How does an antibody grip a greasy patch that is ringed with charge? This site on a DUF3189 family protein from Alkaliphilus presents two phenylalanines and an isoleucine on a helical surface, with lysines, an arginine and acidic side chains nearby. A binder has to cover the hydrophobic groups without leaving their polar neighbours short of partners or water.

Target sequence: MKYIYVFKKNDYAALLAAYIHLKMDYKHIKTKAIEPMKLFFMGIDHKLNEVYIIKSSCKIKILINILNGLATIFNHSIIIINLSKYDSFFYRINKKELNRSINKRMLEWRL

Starting antibody Fv: VH: QVQLQESGPGLVKPSQTLSLTCTVSGGSISDSKYGWSWIRQPPGKGLEWIGVILYSGSTGYSPSLKSRVSISWDTSKNQFSLKLSSVTPADTAVYYCARLDEEDEAVYFAYWGQGTMVTVSS VL: QSALTQPPSVSGTPGQSVTISCAGANNLLRDDDDVSWYQQLPGTAPKLMIYKVSTRPSGIPDRFSGSKSGNTASLTISGLQAEDEADYYCASVIDVPNIVFGTGTKLTVL

Modelled complex:
Amino acid sequence: MKYIYVFKKNDYAALLAAYIHLKMDYKHIKTKAIEPMKLFFMGIDHKLNEVYIIKSSCKIKILINILNGLATIFNHSIIIINLSKYDSFFYRINKKELNRSINKRMLEWRL
Amino acid sequence: QVQLQESGPGLVKPSQTLSLTCTVSGGSISDSKYGWSWIRQPPGKGLEWIGVILYSGSTGYSPSLKSRVSISWDTSKNQFSLKLSSVTPADTAVYYCARLDEEDEAVYFAYWGQGTMVTVSS
Amino acid sequence: QSALTQPPSVSGTPGQSVTISCAGANNLLRDDDDVSWYQQLPGTAPKLMIYKVSTRPSGIPDRFSGSKSGNTASLTISGLQAEDEADYYCASVIDVPNIVFGTGTKLTVL
């Protein structure tokens, strides 16, 4: 299974989500500019799922449609996680609430 | 209805710290989904954003003022405050407080105080 | 200097349409960036006229409209009235946490 985290503006949120998914230490995340429209492989989880992030330069719904289309063409099983909620100004400033919100979603979702 | 009112001294001497308070009525400043911001306008000039304190207590500041500015709140008094250190005559302005709203990632200043004039002079 | 540039002044006659531009320096105002617009009558606090590029808050006349194309946002006032004479400011998030107001435009109704 391939997990693909999609986002537009909050590079830190994308890295944080991937690190939490992979059970990596996220206390030392250094945010670098992420090149848009490129899949970045982040690692493999304990269930042998692949984890990717991709920064959108277009509307997120368009990117999701492209990714689903490519998955169908190449016969890949994908799960797309939309992080566009965290592109908000409030989440980009409020890292405490960002961390809490992402951790809560990861717990609910990995049941 | 949310209302905002600025208060503080109208005259501050150079090198001192300018201190203003915004009293909020008709809603709680710790309610989720709002920011509480300071904006200033020098006489005859445009608007300049100073900074914000969010419902969580997190702050953000204008890069040009960041070294001299602090925004804090007192949720028990439903107030938030501005401190601007080491003032000069260039800090003379009308100071506004405003509520920062967010909808669909867009932020905007929905409600404004009436403004208070602060003069920095010997 | 502001990252959002507006013309210093615009003028029109009653009944005409006027457009006030707001352009990002160095293409800082991207396609998916939001813009808000504020009217400031003399001696008063600013008032929100438009947010999310083109959304009018309740109570704002539909003769006020907003748009954005590329690096430039626009406020259009149709059916210009004498009470529209004011200063107008755009605002946007340029770099988090920085919120920036435009340089301001004085609208004169002739």

The structures and binding outcomes here all come from computation, not from measurement. Binder residues carry H: for the heavy chain or L: for the light chain, and target residues have no prefix. Numbering is sequential along each chain and follows no antibody scheme. Each trial modifies the current lead, initially the starting design.

Trial 1 makes the substitution H:G35A in CDR-H1, where the glycine only grazes Phe90. The variant scores level with the current lead and is set aside. The added methyl rests against Phe90, but H:Leu100 loses its contact with that ring, so one contact may simply replace another.

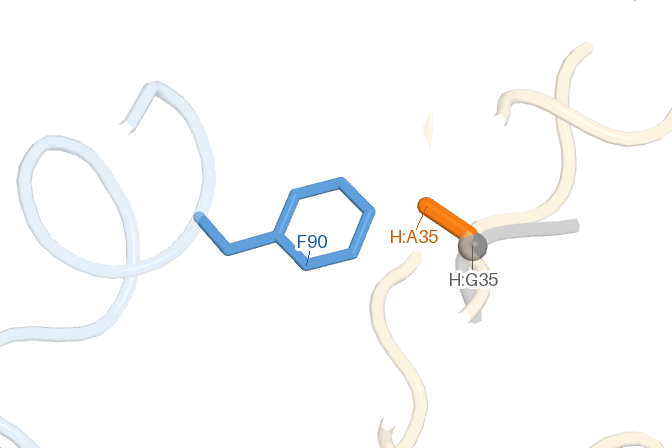
H:G35A beside Phe90, with the old side chain in gray, the new one in orange and target residues in blue. Here and below, any dashes link polar atoms that lie close in one sampled model; a bond that most other predictions lack is treated as absent in the text.

Trial 2 tries H:K33Y in the same loop, replacing a lysine at the fringe of Phe90. Predicted binding is essentially unchanged, and the lysine stays. The tyrosine is just as peripheral, which suggests that its ring is not placed to stack on the phenylalanine.

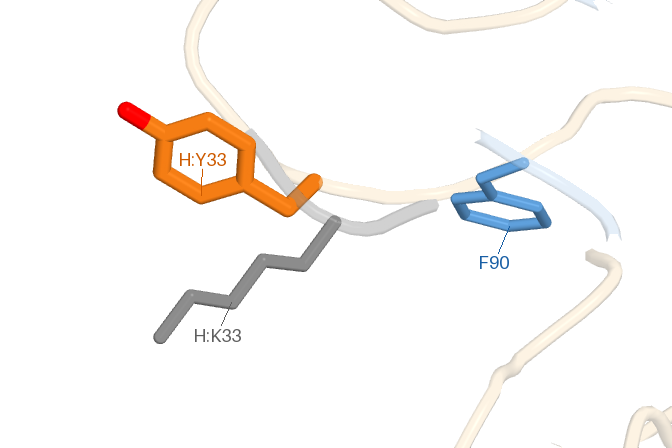
H:K33Y, shown with Phe90.

Trial 3 moves to CDR-H3 with H:E102L. The glutamate lies against Ser88 and Phe90 and hydrogen-bonds to the backbone of Phe89. The substitution is predicted to weaken binding and is dropped. The leucine's position is too uncertain to describe its contacts, but a hydrocarbon side chain cannot make that hydrogen bond, a plausible source of the loss.

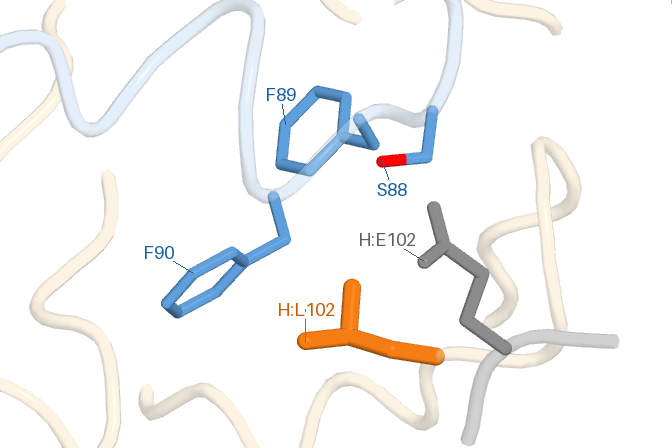
H:E102L with Ser88, Phe89 and Phe90.

Trial 4 combines H:S58A in CDR-H2 with H:E105H in CDR-H3. The serine touches and hydrogen-bonds to Asn94, while the glutamate sits against Ser88 and Asp87, bringing two negative charges close. Together the substitutions are predicted to stabilize the complex, and both enter the current lead.

H:Ala58 still touches Asn94, though without the hydrogen bond. H:His105 contacts Lys85 and Ser88 and hydrogen-bonds to the backbone of Ser84. Relief of the repulsion with Asp87 is a reasonable explanation, but neither substitution is tested alone, so the gain belongs to the pair.

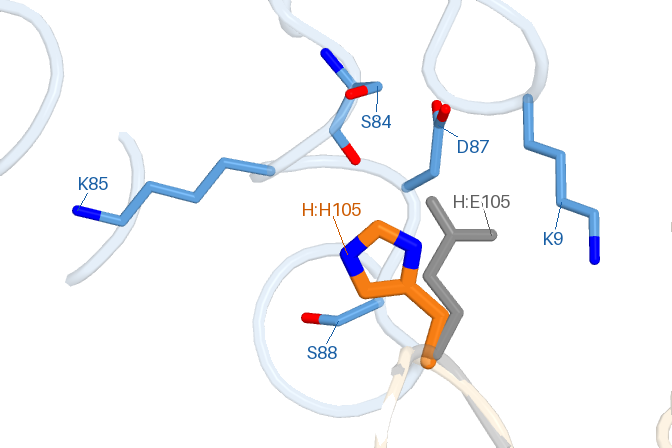
H:E105H among Lys9, Ser84, Lys85, Asp87 and Ser88.

Trial 5 introduces L:V96I in CDR-L3, where the valine leans on Arg92. It scores about the same as the current lead and is not kept. Isoleucine reaches Phe89 and Ile93 as well as Arg92, a reminder that a broader footprint need not improve predicted binding.

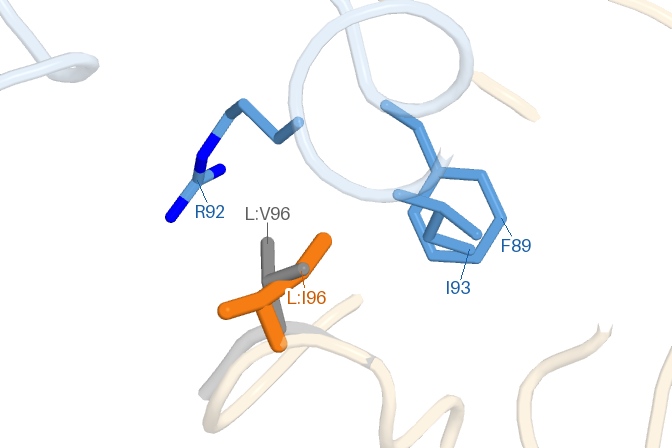
L:V96I near Phe89, Arg92 and Ile93.

Trial 6 puts a positive charge in place of that same valine beside Arg92, with L:V96K. This is predicted neither to strengthen nor to weaken binding, so valine remains. The lysine only brushes Arg92. Elsewhere, framework residue H:Trp49 meets Phe89, H:Glu102 adds a hydrogen bond to the Phe90 backbone, and the backbone of L:Asp95 bonds to Arg92. With valine, isoleucine and lysine faring alike, this side chain seems to matter little.

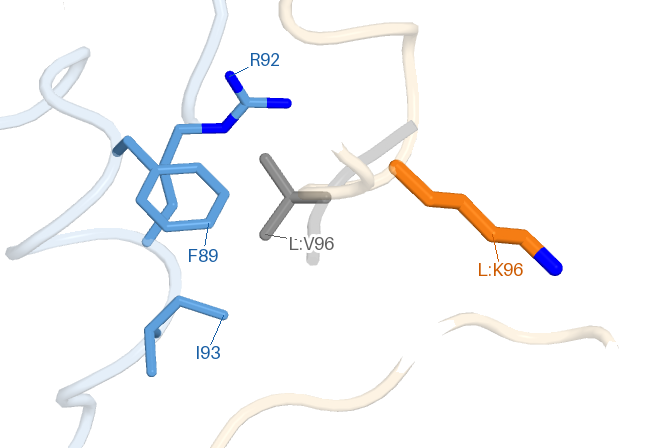
L:V96K near Phe89, Arg92 and Ile93.

Trial 7 tests H:Y34Q, at a CDR-H1 tyrosine in marginal contact with Phe90. The predicted stability of the complex holds steady, and the current lead stands. Glutamine also just skims Phe90, so the tyrosine ring probably contributes little to the interface.

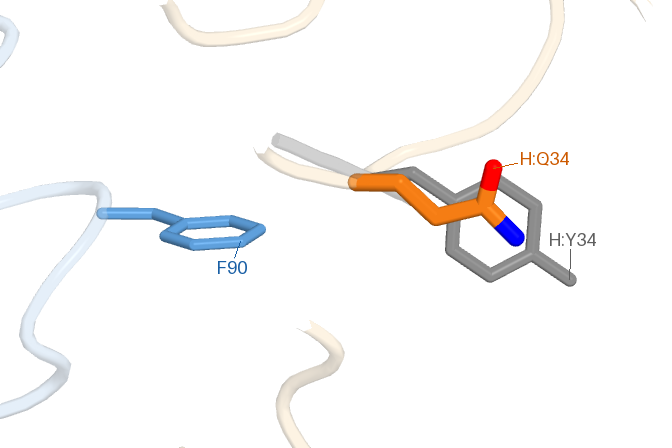
H:Y34Q alongside Phe90.

Trial 8 makes L:I94D in CDR-L3, where the isoleucine has no consistent contact with the target. The substitution is predicted to improve binding and is carried forward. L:Asp94 hydrogen-bonds to Arg92 through its own backbone, while L:Val96 loses its contact with that arginine. H:Trp49 now meets Phe89, H:Val107 meets Phe90, and H:Glu102 bonds to the Phe90 backbone.

Several similar contacts appear in trial 6 without any benefit, so they do not fully explain the result. Aspartate may favor a useful loop shape, or its charge may suit the basic residues around the site.

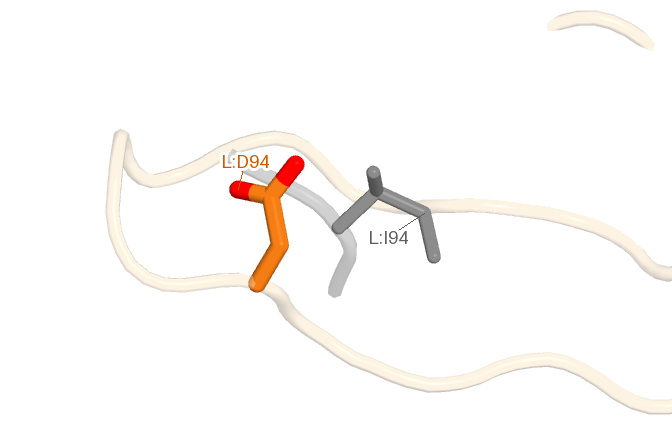
L:I94D, with no target residue close enough to be drawn.

Trial 9 brings H:L54Y to CDR-H2, where the leucine rests on Phe90 and Ile93. The variant scores above the current lead and takes its place. Tyrosine spans Phe89, Phe90, Ile93 and Asn94, and its neighbour H:Tyr55 gains a hydrogen bond to Glu97. CDR-H3 adjusts too: H:Glu102 settles against Ser88 and Phe89, while it, H:Leu100 and H:Val107 give up their packing against Phe90. The broad ring probably covers the hydrophobic patch more completely than leucine can.

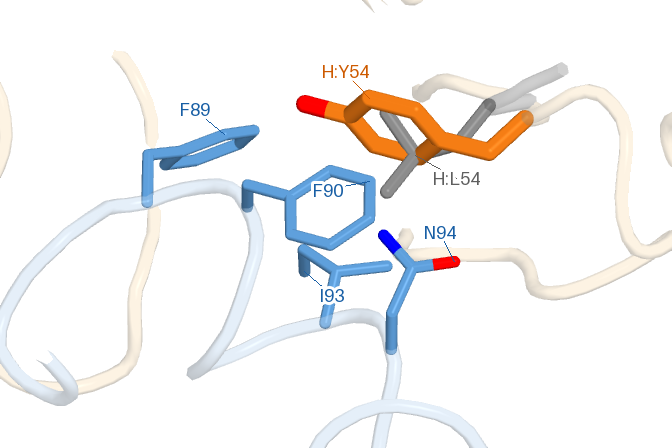
H:L54Y with Phe89, Phe90, Ile93 and Asn94.

Trial 10 tries L:R30Y in CDR-L1, where the arginine holds its positive charge close to Lys9. Predicted binding hardly moves, and the arginine is retained. Tyrosine makes only glancing contact with Lys8 and Ser57. The original repulsion may be mild, perhaps because two long, flexible side chains can ease apart.

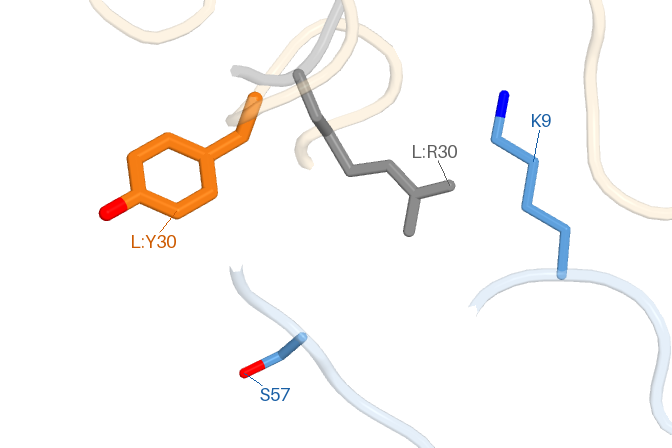
L:R30Y, shown with Lys9 and Ser57.

Trial 11 makes H:E102Y. In the current lead, this glutamate touches Ser88 and Phe89 and hydrogen-bonds to the backbones of Phe89 and Phe90. The substitution is predicted to destabilize the complex severely and is rejected. Tyrosine lies against Phe90 but makes neither hydrogen bond, and H:Tyr55 loses its contact with Phe90, although L:Asp31 picks up Lys59. A bulky ring apparently cannot stand in for a compact carboxylate, which is well suited to accepting bonds from backbone NH groups.

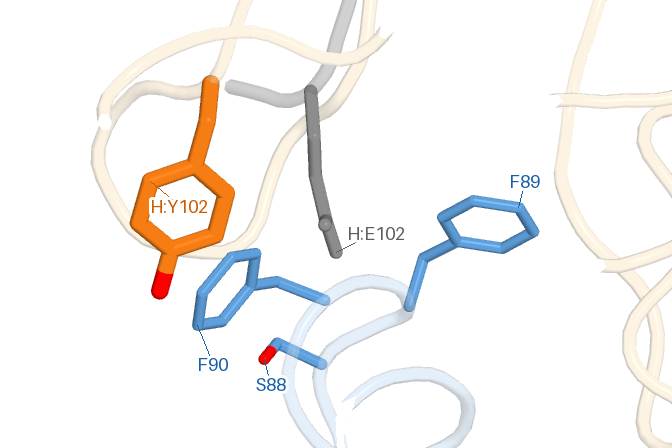
H:E102Y beside Ser88, Phe89 and Phe90.

Trial 12 pairs H:Y55F in CDR-H2 with H:L100V in CDR-H3. The tyrosine contacts Phe90 and hydrogen-bonds to Glu97, and the leucine contacts Phe89. The pair scores on a par with the current lead, and neither is adopted. H:Phe55 touches Phe90 and Glu97 without the hydrogen bond, and H:Val100 still reaches Phe89. The hydroxyl and the longer side chain may both be dispensable, though opposing effects could also cancel.

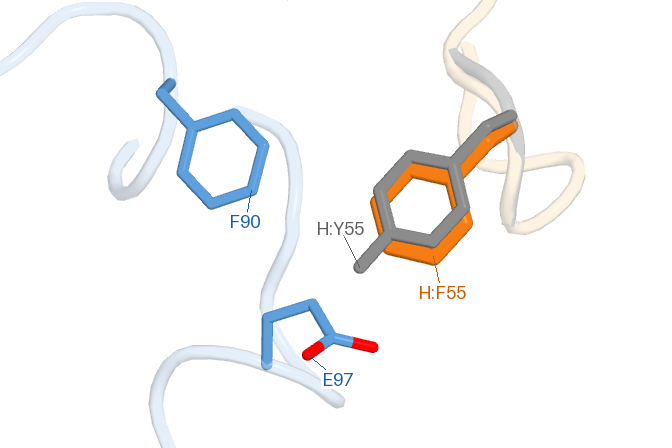
H:Y55F with Phe90 and Glu97.

Trial 13 applies H:Y54A to the tyrosine that contacts Phe89, Phe90, Ile93 and Asn94. This is predicted to impair binding, so tyrosine stays. Alanine reaches only Phe90, and the bond from H:Tyr55 to Glu97 disappears. H:Glu102 loses its Phe89 packing and its bond to the Phe90 backbone, while gaining a bond to Ser88 and joining H:Leu100 against Phe90. Tyrosine now outscores both leucine and alanine here, supporting the idea that broad coverage matters at this position.

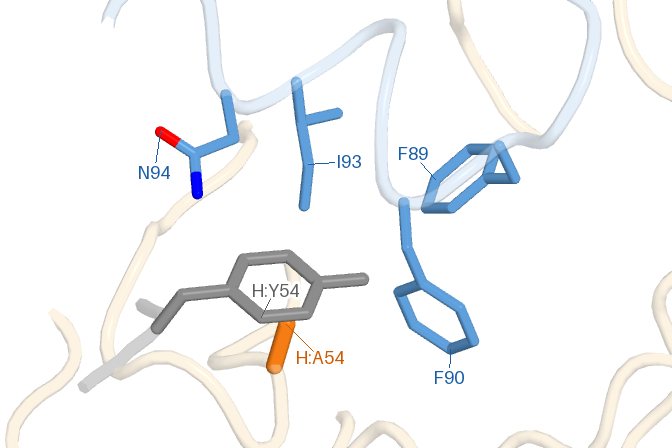
H:Y54A among Phe89, Phe90, Ile93 and Asn94.

Trial 14 combines H:E102Q with L:D33F in CDR-L1. The glutamate bonds to the backbones of Phe89 and Phe90, and the aspartate forms a salt bridge with Lys9. The variant scores far below the current lead and is discarded. H:Gln102 only grazes Phe90, L:Phe33 scarcely reaches Lys9, and H:His105 loses contact with Lys85. Removing two carboxylates that each have a partner is the likely cause, but their shares of the loss cannot be separated.

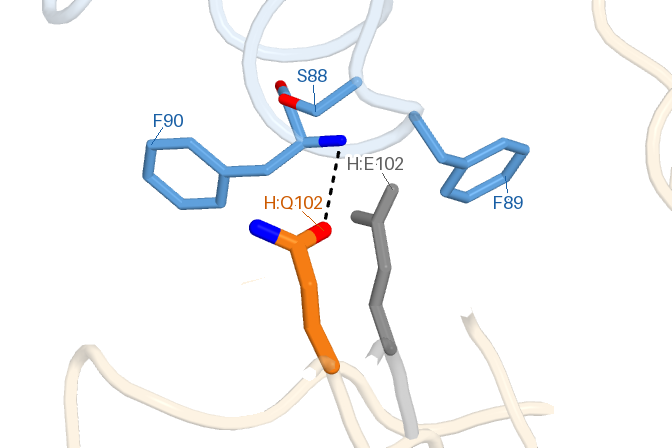
H:E102Q near Ser88, Phe89 and Phe90.

Trial 15 tests H:L100I, changing the branching of the leucine that sits against Phe89. No appreciable change in binding is predicted, and leucine is kept. Isoleucine preserves the Phe89 contact, and H:Val52 gains one with Ile93. Together with the valine in trial 12, this suggests that several aliphatic shapes fit here.

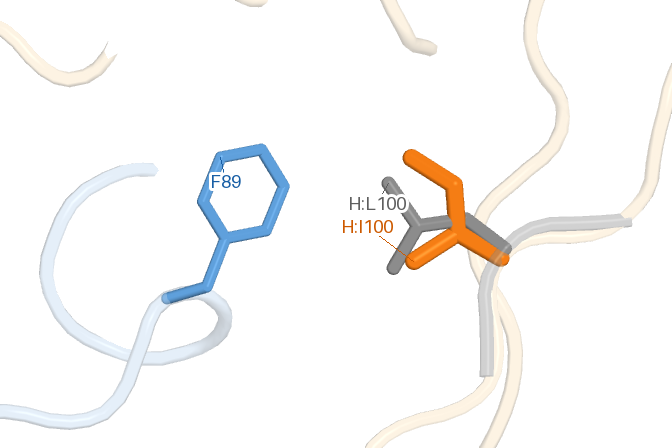
H:L100I next to Phe89.

The best design overall is the one from trial 9, carrying H:L54Y, H:S58A, H:E105H and L:I94D. It scores far above the starting design, and its interface is predicted with confidence.

Final sequence: VH: QVQLQESGPGLVKPSQTLSLTCTVSGGSISDSKYGWSWIRQPPGKGLEWIGVIYYSGATGYSPSLKSRVSISWDTSKNQFSLKLSSVTPADTAVYYCARLDEEDHAVYFAYWGQGTMVTVSS VL: QSALTQPPSVSGTPGQSVTISCAGANNLLRDDDDVSWYQQLPGTAPKLMIYKVSTRPSGIPDRFSGSKSGNTASLTISGLQAEDEADYYCASVDDVPNIVFGTGTKLTVL

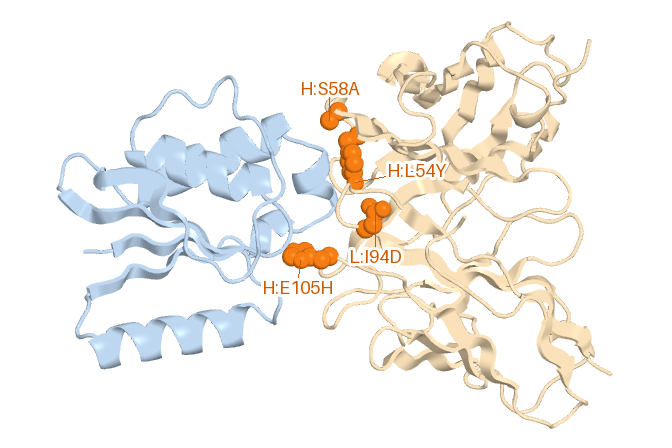
The final complex, with the target in pale blue, the binder in pale orange and the side chains that differ from the start as orange spheres.

The predictions favor a binder that encloses Phe89 and extends across Phe90 and Ile93. H:Trp49, H:Val52, H:Leu100, H:Val107, L:Val93, L:Pro97 and L:Ile99 give Phe89 its hydrophobic surroundings, and a large aromatic side chain, H:Tyr54, spans the patch. Beside it, the preference is for the carboxylate of H:Glu102, which bonds to the target backbone. Every variant that replaces this glutamate is predicted to bind more weakly.

Around the rim, the favored design meets Lys8 and Lys9 with the acidic L:Asp32 and L:Asp33, and hydrogen-bonds to Asn94 and Glu97 through H:Ser56 and H:Tyr55. Aspartate is preferred to isoleucine at L:94, whose backbone bonds to Arg92. H:His105 and H:Ala58 are favored as a pair, possibly because this keeps an acid away from Asp87.

The predictions argue against putting a hydrophobic or aromatic residue at H:102, shrinking H:54, or removing the H:102 and L:33 carboxylates together. They offer little reward for the substitutions tried in CDR-H1 or at H:100, L:30 and L:96. On this target, added hydrophobic bulk appears most useful where it lies across the patch and leaves the backbone hydrogen bonds intact.